A binder to this site on a plasmid stabilization system protein from Planctomycetaceae faced a mixed chemical problem. The surface combined a strand, whose backbone could take hydrogen-bond partners, with helices in which hydrophobic side chains lay among charges of both signs. Covering the nonpolar parts therefore risked stripping water from polar groups.

Target sequence: MARIILTAAAKNDLATIWSYIANDNPTAADKLLAQIDATFDLIRKSSDIGFSVENISPGLRCKPVKRNYLIFYKVSDSDIYIVHVLHAARDYERLFPS

Starting antibody Fv: VH: QVQLVQSGAEVKKPGSSVKVSCKASGGSSKIRPVSWVRQAPGQGLEWMGWIDTIANATNYAQKFQGRVIITADESSNTAYMELNSLKSEDTAVYYCAKLDESLIEDSDYYYDTILSIWGQGTMVTVSS VL: DIVLTQTPLSLPVSLGDQASISCRSSQSLKDFLGYNDLHWYLQKPGQSPKLLIYKASNRFSGVPDRFSGSGSGTDFTLKISRVEAEDLGVYFCSQDGLHSPITFGAGTKLELK

All structures and binding outcomes described here were computed rather than measured. Binder residues carry the prefix H: (heavy chain) or L: (light chain) and are numbered sequentially along each chain, while target residues have no prefix. Each mutant was built on and compared with the reference, the best design up to that point.

## Mutant 1

The complex bearing H:S28N + H:D52E + H:I104F was predicted to be about as tight as that of the starting reference. H:N28 in CDR-H1 gained packing against D77, while H:E52 in CDR-H2 lost the aspartate's light contact with T7, A8 and A9. In CDR-H3, H:F104 only brushed R3, where isoleucine had made a backbone hydrogen bond. The binder shifted and H:A55 left H84, so gains and losses may have cancelled. The swaps were not kept.

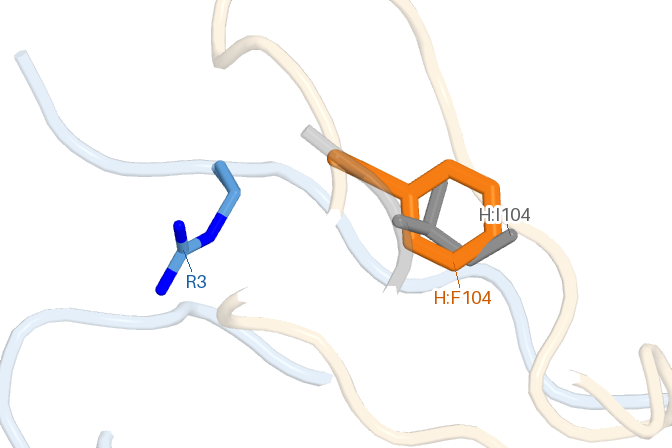
H:I104F beside R3, with the old side chain in gray, the new one in orange and the target in blue. Here and below, any dashes link polar atoms that lie close in one sampled model; the text follows the consensus of the predictions, so the two can differ.

## Mutant 2

When introduced together, H:E101Q + H:Y111F + L:F32M severely impaired predicted binding. In the reference, H:E101 hydrogen-bonded to R3 and Y81, H:Y111 lay against L6 and K11, and L:F32 in CDR-L1 covered target L14, L33 and D37. The mutant could not be placed reliably, so no single swap could be blamed.

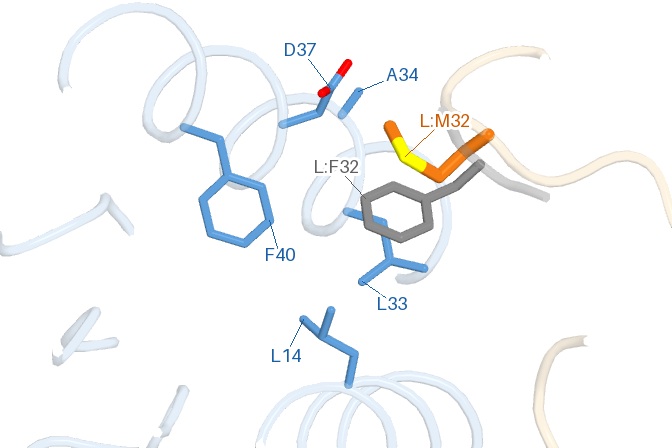
L:F32M overlaid on the reference pose, near target L14, L33, D37 and F40.

## Mutant 3

With H:N56S, the binder was expected to bind about equally well. Serine preserved this CDR-H2 position's packing against P97 but lost the hydrogen bond to the L95 backbone, suggesting that the bond contributed little. Asparagine was retained.

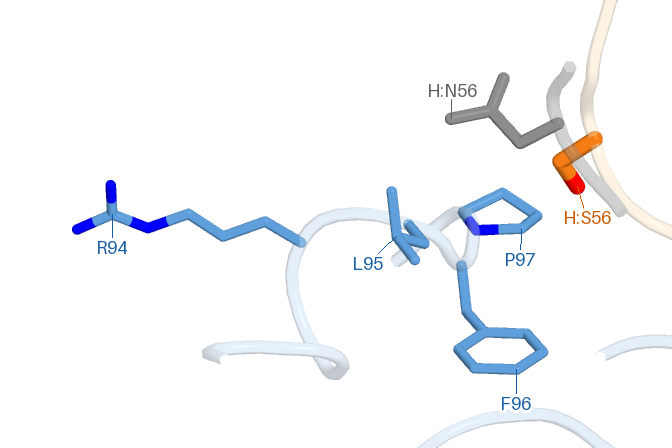
H:N56S beside R94, L95, F96 and P97.

## Mutant 4

The complex bearing L:G97A was predicted to be looser than the reference. Both residues only grazed K11, so the contacts did not explain the loss. CDR-L3 may have needed a backbone conformation more accessible to glycine.

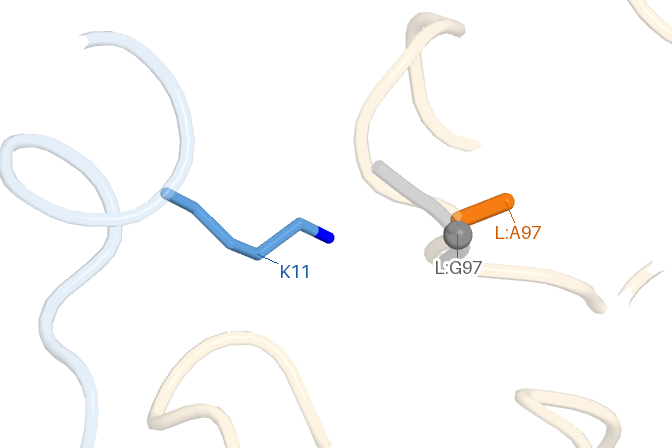
L:G97A beside K11.

## Mutant 5

Introducing H:I104D + H:Y109W + H:Y110S into CDR-H3 impaired modelled binding. The backbone hydrogen bonds to R3, I4 and L6 survived. However, H:S110 lacked the tyrosine's packing against R3 and I5, H:W109 kept I4 but lost F40, and H:E101 no longer bonded to Y81. Backbone pairing thus seemed to need support from side chains, although the swaps were not separated.

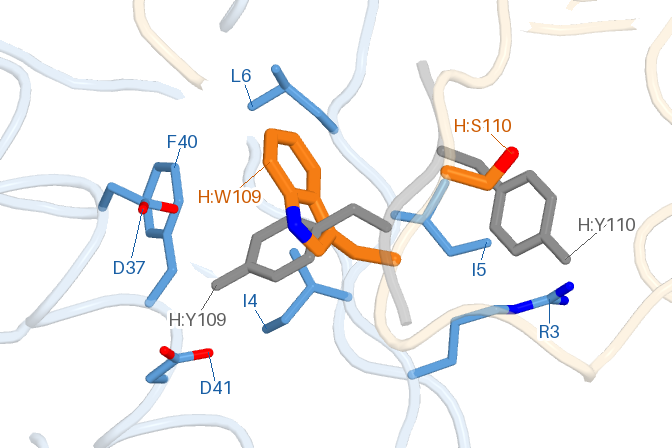
H:Y109W + H:Y110S with R3, I4, I5, L6 and F40.

## Mutant 6

With L:F32W + L:D96W + L:L98Y, the binder was expected to bind worse. L:W32 exchanged contact with D37 for L6, L:W96 added A8 while keeping its backbone bond to K11, and L:Y98 exchanged K11 for W18. A salt bridge formed between L:D37 and K11, but H:T113 lost A8 and K11, and H:I54 lost V83. The bulkier light-chain surface may have disturbed the seating of the heavy chain.

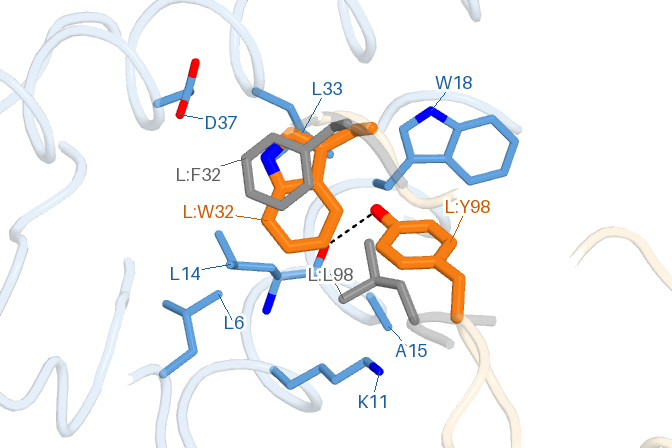
L:F32W + L:L98Y among target L6, K11, L14, A15, W18 and L33.

## Mutant 7

The complex bearing H:D52L was predicted to be far looser, and no dependable binding geometry emerged. The aspartate had made only glancing contact with T7, A8 and A9. Since glutamate was tolerated in mutant 1, polarity or negative charge may have mattered here, either to the interface or to the shape of CDR-H2.

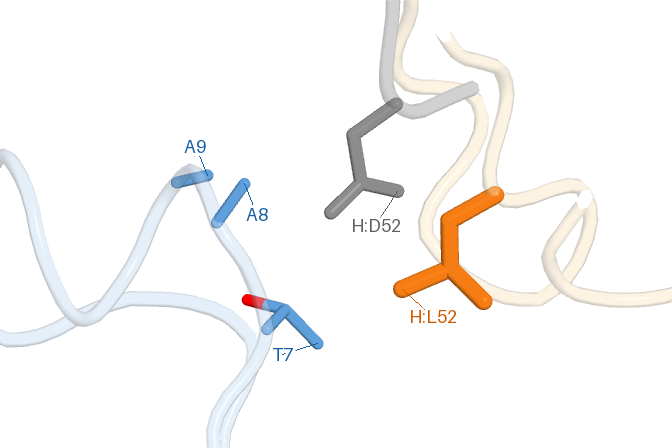
H:D52L beside T7, A8 and A9.

## Mutant 8

When introduced alone, H:D108S had no appreciable effect on predicted binding and was not kept. Serine maintained backbone pairing with I4 but gave up the packing and salt bridge with R44, and H:N56 lost its bond to L95. The salt bridge may have done little more than repay the cost of desolvating its charges.

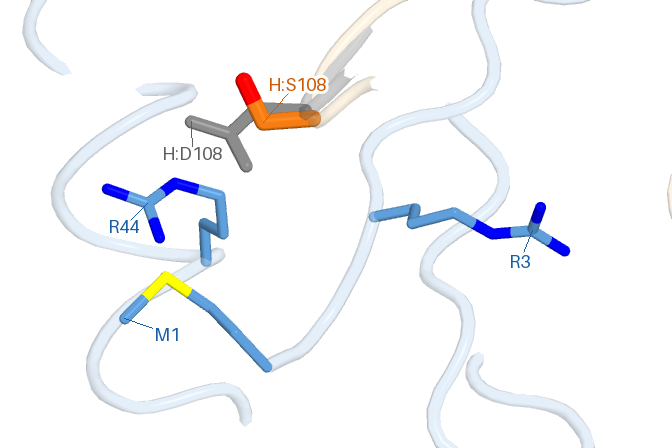
H:D108S with M1, R3 and R44.

## Mutant 9

With H:A55R, weaker binding was expected. Alanine had nestled against V83 and H84, making a backbone hydrogen bond to the latter. In a shifted pose, arginine instead took over the L95 and P97 contacts of H:N56, and H:W50 lost A9. The long side chain probably did not fit where the methyl group had sat.

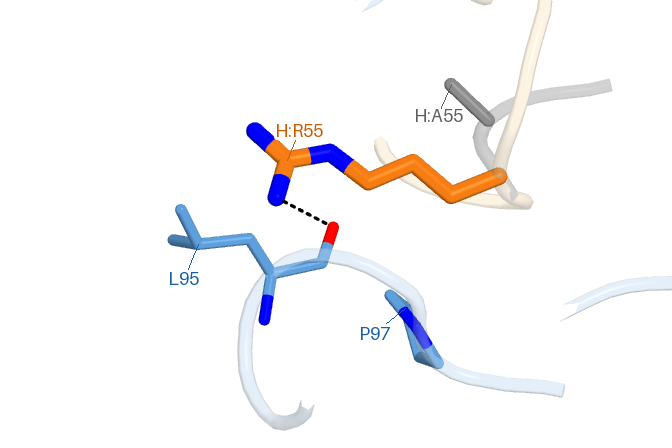
H:A55R near L95 and P97, with the reference binder overlaid on the new pose.

## Mutant 10

The complex bearing H:I54V + H:S107W + H:D112W was predicted to be much looser and yielded no trustworthy pose. Previously, H:I54 had rested on V83 and H:S107 had skimmed R3, while H:D112 paired with the L6 backbone, contacted T7 and hydrogen-bonded to the A8 backbone. Tryptophan at that closely engaged position was a plausible but unproven cause.

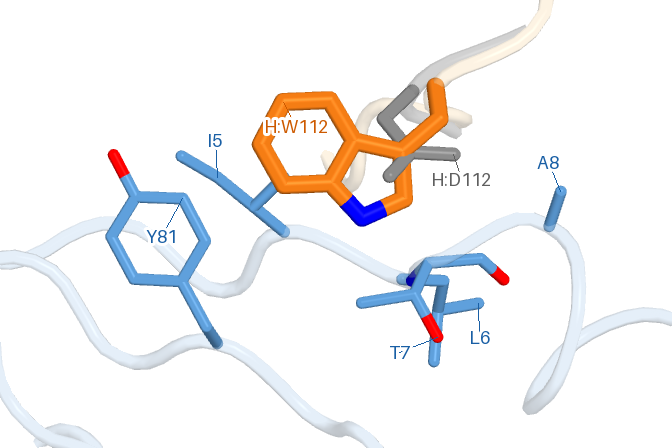
H:D112W with I5, L6, T7, A8 and Y81.

## Mutant 11

Introducing H:A55D + H:D108P + H:T113D greatly impaired computed binding. Without a reliable pose, explanations rested on the old contacts. H:D55 would bring charge against V83, proline would remove the amide hydrogen from a residue paired with I4, and H:D113 replaced a threonine that had touched A8 and bonded to K11. Any of these could have contributed.

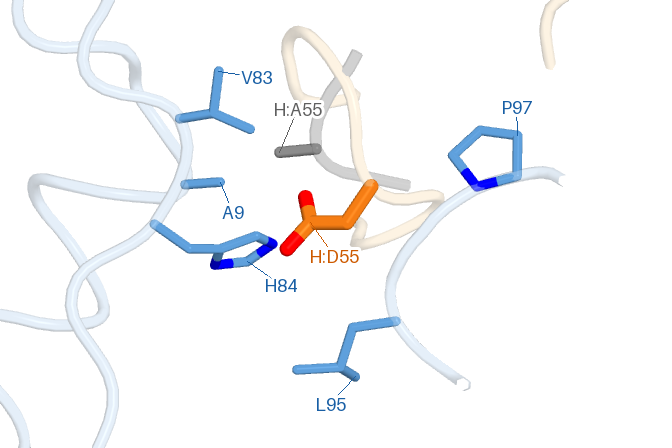
H:A55D overlaid on the reference pose, near A9, V83, H84, L95 and P97.

## Mutant 12

With L:L33R, the binder was expected to bind better. Leucine in CDR-L1 had lain against D37 without complementing its charge. Arginine preserved that packing and added a salt bridge, which probably explained the gain, although H:D52 also acquired a hydrogen bond to the A9 backbone. This mutant became the reference.

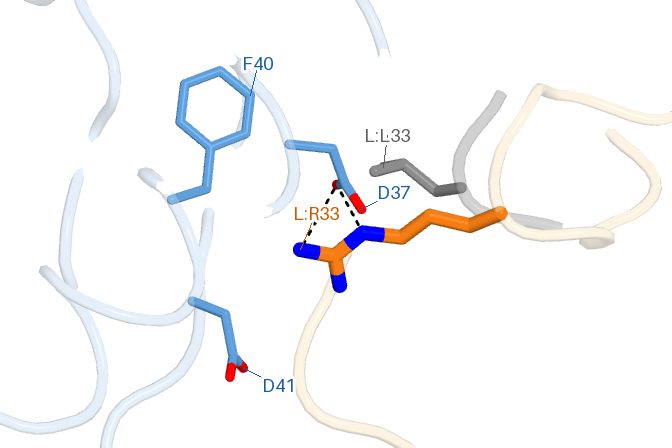
L:L33R beside D37, F40 and D41.

## Mutant 13

The complex bearing H:N59S was predicted to differ little from the new reference. The shorter CDR-H2 side chain lost a marginal contact with N12, and H:D52 lost a hydrogen bond to T7. Neither appeared important, and the swap was not carried forward.

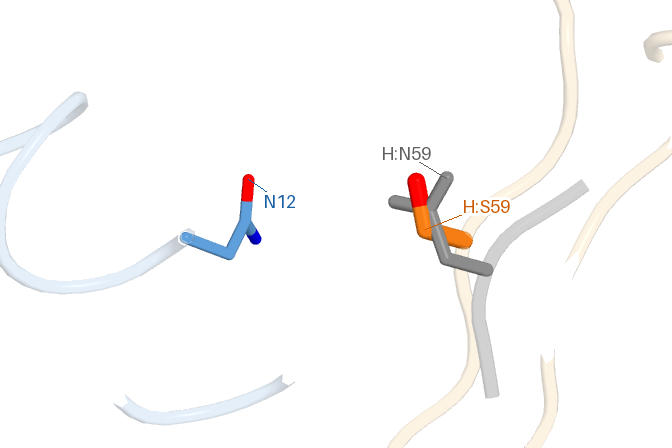
H:N59S beside N12.

## Mutant 14

When introduced together, H:D52E + H:A55V + L:R33L sharply impaired predicted binding. The reversion removed the D37 salt bridge, H:E52 lost the bonds to T7 and A9, and H:V55 made only faint contact with V83 and H84. The binder shifted, separating H:D108 from I4 and R44. Because H:D52E had been tolerated alongside L:L33 in mutant 1, crowding by the branched valine may have compounded the reversion.

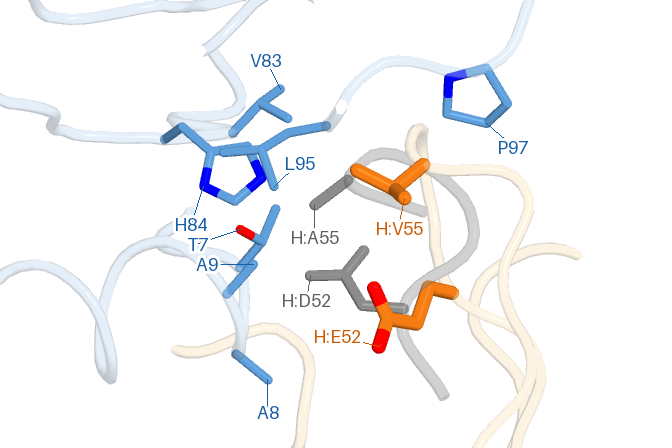
H:D52E + H:A55V with T7, A8, A9, V83 and H84.

## Mutant 15

With H:R32V + H:Y110F + L:D96N, the binder was expected to bind far better, and all three swaps were kept. H:V32 in CDR-H1 gave up the arginine's packing against Y81. H:F110 preserved both the packing against R3 and I5 and the pairing with I4 and L6, and L:N96 retained the backbone bond to K11. Elsewhere, H:N56, H:E101 and H:D108 gained packing against L95, I5 and R3, respectively, while H:D52 and H:T113 lost hydrogen bonds. These exchanges did not readily explain so large a gain. Shedding two charges and a hydroxyl may have made the interface easier to desolvate, but no swap was tested alone.

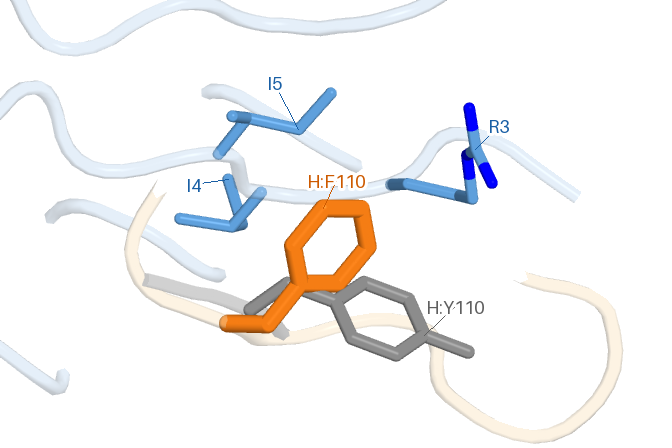
H:Y110F beside R3, I4 and I5.

## The resulting design

The best design overall was mutant 15, which differed from the start by H:R32V + H:Y110F + L:L33R + L:D96N.

Final sequence: VH: QVQLVQSGAEVKKPGSSVKVSCKASGGSSKIVPVSWVRQAPGQGLEWMGWIDTIANATNYAQKFQGRVIITADESSNTAYMELNSLKSEDTAVYYCAKLDESLIEDSDYFYDTILSIWGQGTMVTVSS VL: DIVLTQTPLSLPVSLGDQASISCRSSQSLKDFRGYNDLHWYLQKPGQSPKLLIYKASNRFSGVPDRFSGSGSGTDFTLKISRVEAEDLGVYFCSQNGLHSPITFGAGTKLELK

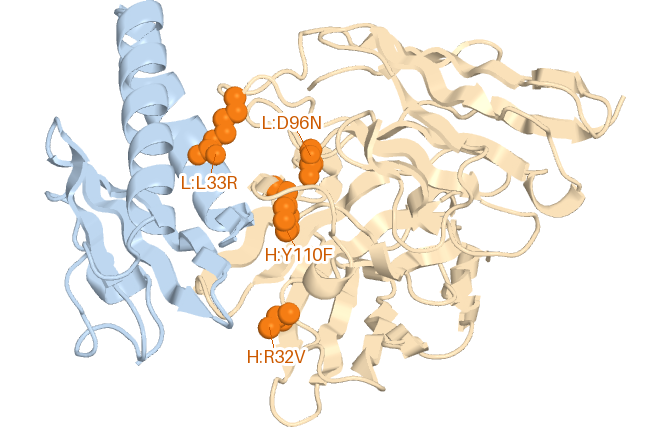
The final complex, with the target in pale blue, the binder in pale orange and the side chains changed from the start as orange spheres.

The predictions favored an interface built on CDR-H3, with H:108, H:110 and H:112 pairing their backbones with I4 and L6. The preferred designs kept aromatic rings from H:109 to H:111, with no hydroxyl needed at H:110, and aspartate at H:112. They placed arginine at L:33, where it ultimately bridged both D37 and D41, while L:F32, L:L98 and L:H99 covered hydrophobic helix residues. They also favored a small residue at H:55 against H84, an acidic one at H:52 and glycine at L:97. Serine was tolerated at H:56, H:59 or H:108.

The predictions argued against bulk at H:55 and leucine at H:52. On the weaker evidence of combined swaps, they also disfavored removing the ring at H:110, placing proline or tryptophan in the paired segment, and enlarging several light-chain contact residues at once.